# A nanobody against a YbaB/EbfC family protein

The surface covered by the nanobody lies mainly toward the C-terminal end of the target, a bacterial nucleoid-associated protein of the YbaB/EbfC family. It runs along a helix bearing lysines and glutamines, then across a stretch rich in methionine and leucine that ends in a short tail. All structures and verdicts on binding here come from computation, and none from experiment.

Target sequence: MASFGKLGELYKMQKEAREMQKKMKALIIDGESKDGLVVVSINGTQEIEDVSIEDSLLSVDRKDDLIKRLKQAAKAANKKLQKEMMKDMDMGKLKGMLGM

Starting nanobody (VHH) sequence: EVQLVESGGGLVQPGGSLRLSCAASDYIESYAAIGWYRQAPGKGREFVAAILLDGTTLYADSVKGRFTISRDNSKNTVYLQMNSLRAEDTAVYYCAALTLAGGPTLYWGQGTQVTVSS

The two are predicted to dock like this:
């Protein structure tokens, strides 16, 4: 077992956290409404990177239609992110998260 | 916010059966895993069963062969069929859902009491 100094261990932990953050921010997932009129792009930390809205939804009388499509697109994006995160998860780690 | 509502608990005799239900506020396909934990009086909460996004089922050794987890995606509901119940199965049963997006987080229902007594 290699012995690391206390400062060296903190640096390594901080570096690993920064690299994980970069990896998550670099992952981009697009979700779209069922009719394709709205697309929401999120990164792996679930920050919204972009929203694409068809012009036909941009009027006062279409407010509820827009909100509906935004919810659909956001749900679709988060579902895809969940599947992507599962692809890289080994069973042992997942069982640990479940407390098995 | 994730909301999980358990139902189906009650009083049952040893050897009996009970089916628990967990209704989710969001599509259950949005969770990496959803399942059941239990807490007996004076004990810690323990894992019982889970179903993963891909349909894989996991069970604690103490319930294998007696309990079956299943899901109905059209109803956003997960079930725990509990057969051959024993006194030691007496506990509050909690539904729980694991999300990985935005960091691993486990969400809990409020629980349903199962009592196995003659």
């Amino acid at each position: 077992m290699a012995s690391f100094g206390k400062l060296g261990e903190l640096y390594k932990m901080q570096k690993e956290a920064r690299e994980m953050q970069k990896k998550m921010k670099a992952l981009i997932i697009d979700g779209e409404s069922k009719d394709g009129l709205v697309v929401v792009s999120i990164n792996g930390t679930q920050e919204i990177e972009d929203v694409s809205i068809e012009d036909s939804l941009l009027s006062v009388d279409r407010k509820d239609d827009l909100i509906k499509r935004l919810k659909q697109a956001a749900k679709a994006a988060n579902k895809k992110l969940q599947k992507e995160m599962m692809k890289d998860m080994d069973m042992g780690k997942l069982k640990g998260m479940l407390g098995m | 916010e994730v909301q999980l509502v358990e139902s189906g608990g009650g009083l049952v005799q040893p050897g009996g059966s009970l089916r628990l239900s967990c209704a989710a506020s969001d599509y259950i396909e949005s969770y990496a895993a959803i399942g059941w934990y239990r807490q007996a009086p004076g004990k810690g909460r323990e894992f019982v069963a889970a179903i993963l996004l891909d349909g894989t089922t996991l069970y604690a050794d103490s319930v294998k062969g007696r309990f079956t987890i299943s899901r109905d995606n059209s109803k956003n509901t997960v079930y725990l069929q509990m057969n051959s119940l024993r006194a030691e199965d007496t506990a509050v049963y909690y539904c729980a859902a694991l999300t990985l997006a935005g960091g691993p987080t486990l969400y809990w229902g409020q629980g349903t009491q199962v009592t196995v007594s003659s």

Residues are numbered sequentially along each chain, without an antibody numbering scheme. At the outset, the binder's CDR1 lies along the target helix that carries Lys75, Lys79 and Gln82, while CDR2, CDR3 and two framework aromatics meet the nonpolar residues beyond it. Each design is made from the best one so far, called the template, and compared with it.

## The face toward the target's methionines

With valine in place of the binder's Leu58, the predicted interface is likely worse than that of the template. This CDR2 leucine rests against the target's Met91, Lys95 and Met100. Valine is also nonpolar but is shorter and may fail to span these side chains. The design yields no reliable model of the complex, so this remains an inference.

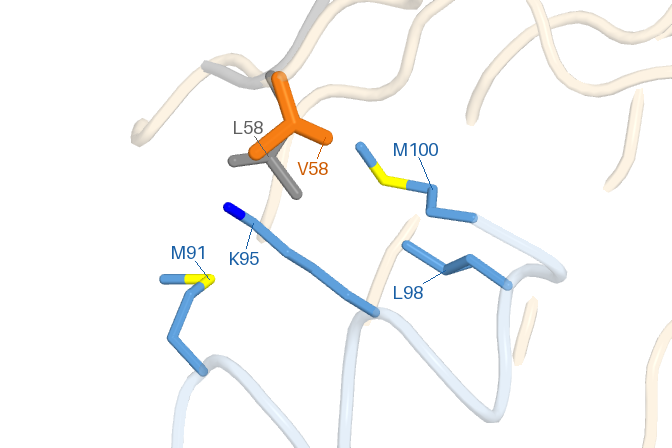
Valine in place of Leu58 near the target's Met91, Lys95, Leu98 and Met100, with the old side chain gray, the new one orange and target residues blue. Each close-up shows one of several predicted models, with close polar atoms joined by dashes; only those that persist from model to model count as bonds in the text.

If glycine in place of the binder's Leu100 is tested, it is expected to come out behind the template. In CDR3, this leucine lies among the target's Met85, Met86, Met89 and Met97, and its backbone forms a hydrogen bond with Gln82. The variant cannot be placed on the target with confidence. Glycine presumably leaves the methionines uncovered, and it may also loosen the loop.

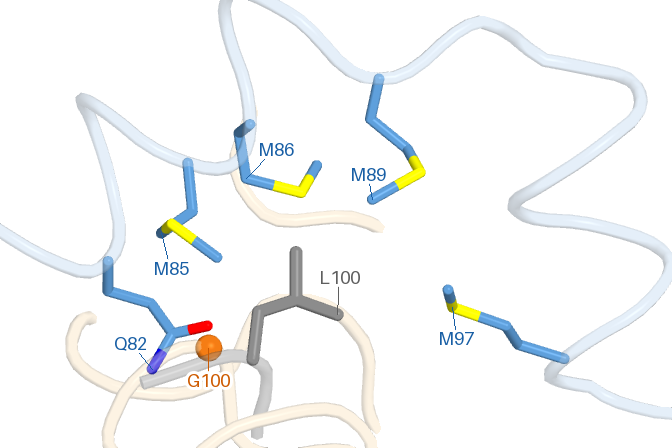
Glycine in place of Leu100, laid onto the template's pose beside the target's Gln82, Met85, Met86, Met89 and Met97.

Asparagine in place of Ala32, together with phenylalanine in place of Tyr59, probably leaves the binder holding the target less tightly in the model. Ala32 in CDR1 sits against the target's Met86, whereas Tyr59 in CDR2 only grazes the target's Met100. A larger, polar amide could fit poorly beside a methionine, but no dependable pose emerges and the effects of the paired mutations cannot be separated.

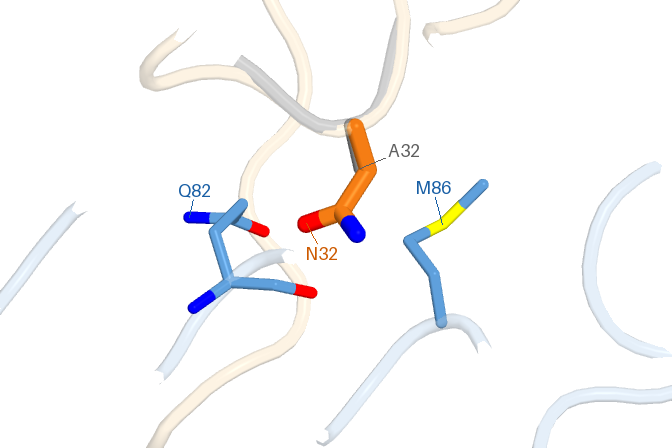
Asparagine in place of Ala32, superimposed on the template's pose near the target's Gln82 and Met86.

For serine in place of the binder's Leu53, the computed interface is likely poorer than the template's. This CDR2 leucine leans on the target's Lys83 and Met86, both of which offer a nonpolar stretch of side chain. A small hydroxyl-bearing residue would cover little of that surface, although the variant's position is too uncertain to confirm this. The starting nanobody remains the template.

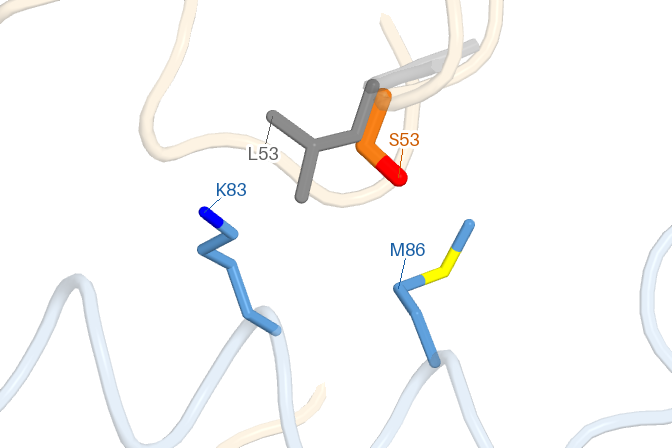
Serine in place of Leu53, laid onto the template's pose next to the target's Lys83 and Met86.

Isoleucine in place of Leu52 is predicted to come out level with the template. The CDR2 leucine contacts the target's Met91 and Leu94, and isoleucine retains only Leu94. Elsewhere, the binder's Ala32 loses the target's Met86 while the binder's Leu98 gains the target's Met97. The nonpolar surfaces seem able to resettle around a side chain of equal size, and the mutation is not carried forward.

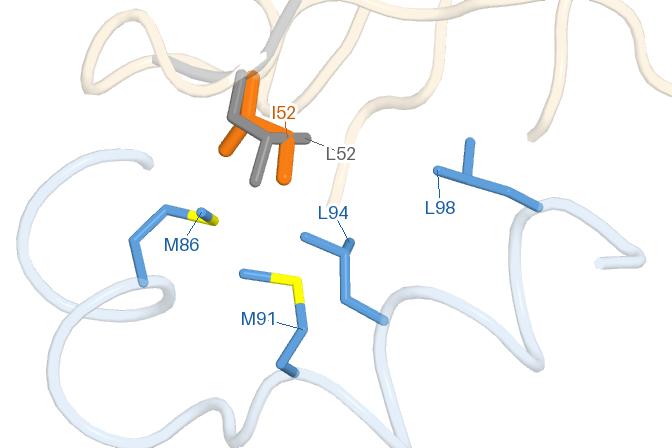
Isoleucine in place of Leu52, with the target's Met86, Met91, Leu94 and Leu98.

Isoleucine in place of the binder's Leu98 probably weakens predicted binding. This CDR3 residue meets the target's own Leu98, which is also held by the binder's framework residues Tyr37 and Phe47. No trustworthy complex is obtained. Isoleucine branches closer to the backbone than leucine, so the result suggests that shape matters here as well as hydrophobicity.

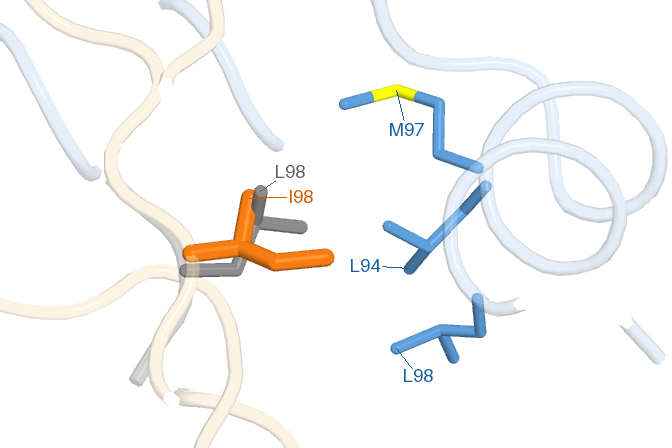
Isoleucine in place of the binder's Leu98, near the target's Leu94, Met97 and Leu98.

With valine in place of Leu100 and phenylalanine in place of Pro104, the modelled interface is likely as good as the template's. Valine keeps the backbone hydrogen bond to the target's Gln82 and the contacts with Met85, Met86 and Met89, but loses Met97. Phenylalanine lies against Met97, as proline does. Set beside the glycine result, this suggests that the binder's position 100 needs a nonpolar side chain but can accept a shorter one, at least in this pairing. Neither mutation is retained.

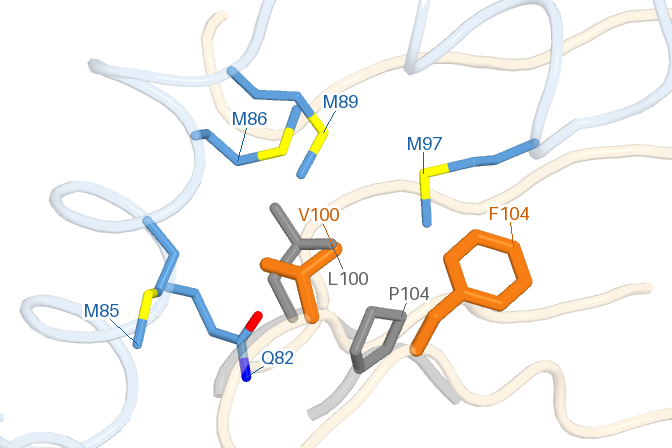
Valine in place of Leu100 and phenylalanine in place of Pro104, with the target's Gln82, Met85, Met86, Met89 and Met97.

Tested alone, methionine in place of the binder's Pro104 is expected to match the template. It too rests on the target's Met97. A rigid ring, an aromatic group and a flexible chain all make this contact, so the position appears to tolerate varied nonpolar shapes. Proline stays.

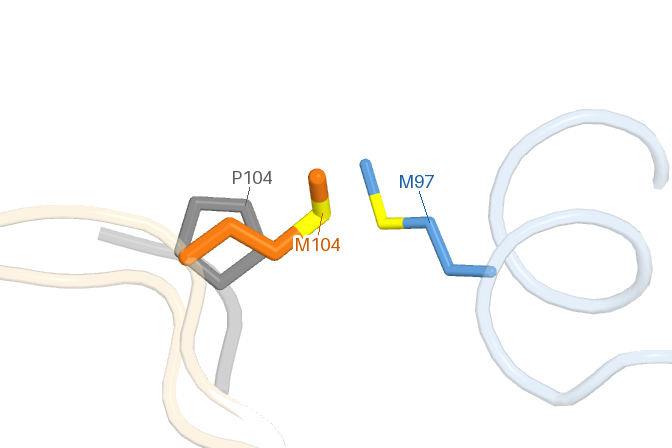
Methionine in place of Pro104, beside the target's Met97.

## The interface margins and the helix bearing Gln82

Serine in place of the binder's Tyr59 probably leaves predicted binding just as tight. Both residues make only glancing contact with the target's Met100, so the ring seems to contribute little. This points toward Asn32 as the cause of the earlier paired setback, without establishing it. The template is unchanged.

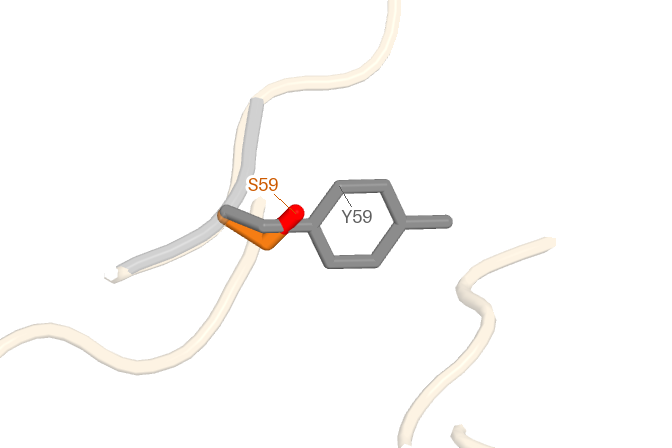
Serine in place of Tyr59, with the old binder laid onto the new pose and no target residue close enough to draw.

With phenylalanine in place of Tyr31 in CDR1, the computed interface is likely equal to the template's. Either ring merely brushes the target's Gln82, and the tyrosine hydroxyl appears dispensable. The binder's Leu98 picks up the target's Met97 without evident benefit, and the mutation is set aside.

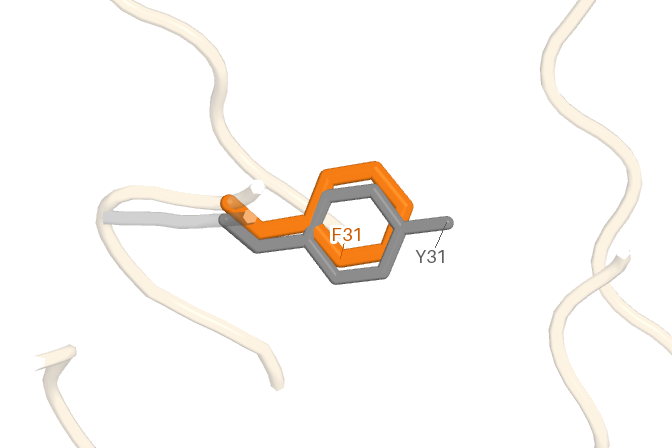
Phenylalanine in place of Tyr31, with no target residue near enough to be shown.

A design with isoleucine in place of Leu53 and valine in place of Thr99 is expected to finish level with the template. Isoleucine trades leucine's close contact with the target's Lys83 and Met86 for a light touch along Lys79, Gln82, Lys83 and Met86. Valine in CDR3, like threonine, scarcely reaches Gln82. The binder's Glu29 also loses the target's Lys79, and its Ser30 loses a backbone hydrogen bond to Gln82. The contacts do not explain why these losses cost so little, though isoleucine preserves nonpolar bulk that serine lacks. Neither mutation is kept.

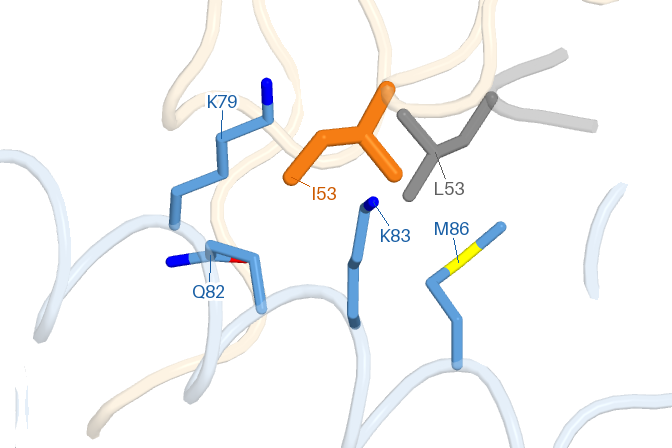
Isoleucine in place of Leu53, facing the target's Lys79, Gln82, Lys83 and Met86.

Isoleucine in place of the binder's Ser30 probably tightens predicted binding. This CDR1 position keeps its backbone hydrogen bond to the target's Gln82, and the larger side chain now lies against Asn78. The binder's Thr99 also gains a hydrogen bond to Gln82. Covering more of the helix may steady the binder around that glutamine. This design becomes the template.

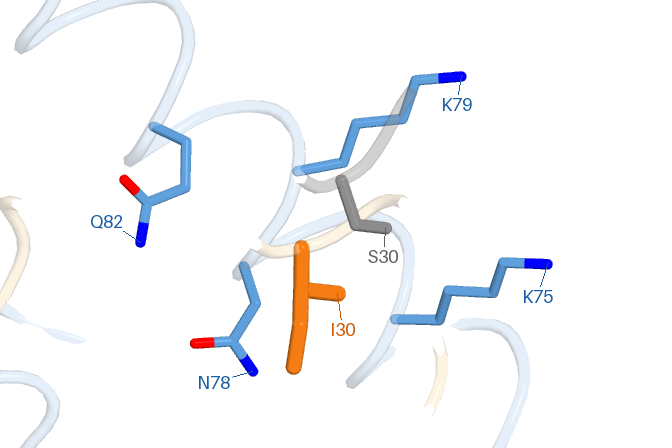
Isoleucine in place of Ser30, alongside the target's Lys75, Asn78, Lys79 and Gln82.

For isoleucine in place of Leu106, the predicted interface is likely on a par with that of the new template. At this CDR3 position both residues only skim the target's Met97, so their difference in branching presumably has little to act on. Leucine is retained.

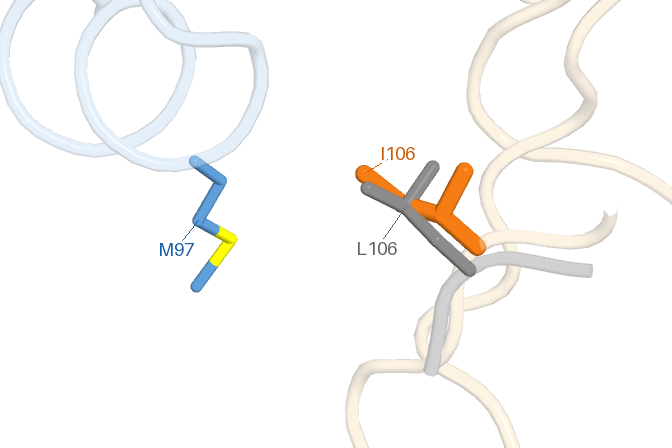
Isoleucine in place of Leu106, near the target's Met97.

If aspartate in place of the binder's Thr99 is tested, it is predicted to come out ahead of the template. Both residues form a hydrogen bond with the target's Gln82, but a carboxylate may be the better acceptor for the glutamine amide. Nearby, the backbone bond to Gln82 passes from the binder's Ile30 to its Ala32, Ile30 gains the target's Lys75, and the binder's Leu52 loses a contact that it makes with Met86 in the current template. The benefit may lie in this rearrangement as much as in the bond itself. Asp99 joins Ile30 in the template.

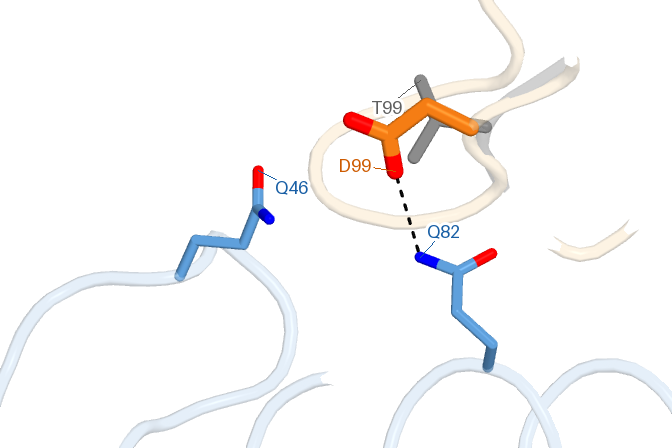
Aspartate in place of Thr99, with the target's Gln46 and Gln82.

## The tip of CDR3

Tyrosine in place of Gly102, combined with proline in place of Gly103, probably leaves the binder holding the target far more tightly in the model. The binder's Gly102 hardly reaches the target's Gly44 and Thr45. Tyrosine spreads over Thr45 and the helical residues Met20, Gln21 and Met24, and its backbone forms a hydrogen bond with that of Gly44. Position 103 has no lasting target contact before or after, although proline may stiffen the loop.

Elsewhere, the binder's Ala33 gains the target's Leu98, and the binder's Leu100 regains Met97. In CDR2, Leu52, Leu53 and Leu58 lose the target's Met91, Met86 and Lys95, respectively. The newly covered patch plausibly outweighs these losses, but the gain belongs to the pair of mutations, and both enter the template.

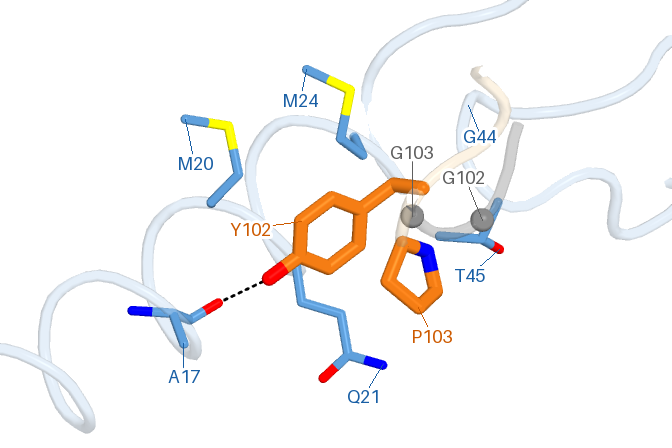
Tyrosine in place of Gly102 and proline in place of Gly103, near the target's Ala17, Met20, Gln21, Met24, Gly44 and Thr45.

With tryptophan in place of the binder's Tyr102, the computed interface is likely equal to the template's. Tryptophan covers the target's Met20, Gln21, Met24 and Thr45 as tyrosine does, and keeps the backbone bond to Gly44. The patch seems to accept either broad aromatic face, with no need for the tyrosine hydroxyl. Tyrosine stays.

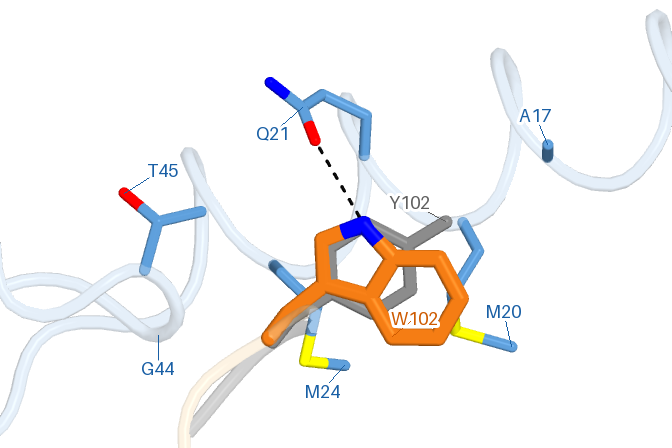
Tryptophan in place of Tyr102, with the target's Ala17, Met20, Gln21, Met24, Gly44 and Thr45.

## The interface as a whole

The best design carries Ile30, Asp99, Tyr102 and Pro103. It is predicted to bind far better than the starting nanobody, and its interface is modelled with confidence.

Final nanobody sequence: EVQLVESGGGLVQPGGSLRLSCAASDYIEIYAAIGWYRQAPGKGREFVAAILLDGTTLYADSVKGRFTISRDNSKNTVYLQMNSLRAEDTAVYYCAALDLAYPPTLYWGQGTQVTVSS

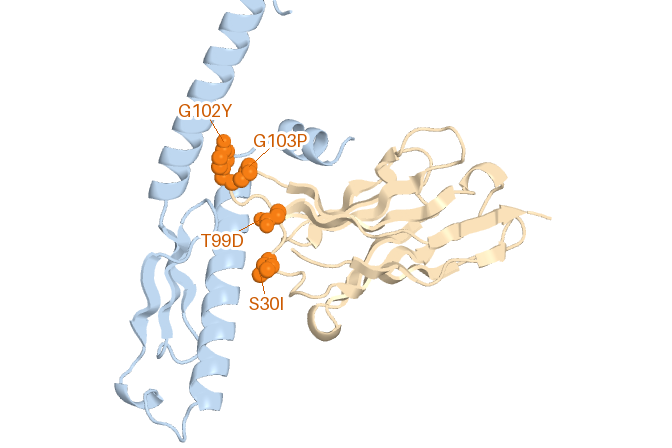
The final complex, with the target pale blue, the binder pale orange and side chains that differ from the start as orange spheres.

The predictions favor a binder that covers the target's methionine-rich end with nonpolar side chains. In this nanobody, that means leucine at 58 and 98, leucine or isoleucine at 52, and aliphatic bulk at 53 and 100, with Tyr37 and Phe47 around the target's Leu98. The mutations to avoid are valine at 58, isoleucine at 98, serine at 53, glycine at 100 and, less certainly, asparagine at 32. Binder positions 31, 59, 104 and 106 show some tolerance but no gain from the substitutions that leave the interface intact.

Along the polar helix, the predictions favor hydrogen bonds to the target's Gln82 from Asp99 and the binder's backbone, with Ile30 against the target's Lys75 and Asn78. The binder's Glu29, never varied, forms salt bridges with Lys75 and Lys79 in the final model. The largest predicted gain comes from extending the interface to the target's Met20, Gln21, Met24 and Thr45, where the preferred CDR3 tip is a broad aromatic at 102 followed by proline at 103, rather than a pair of glycines.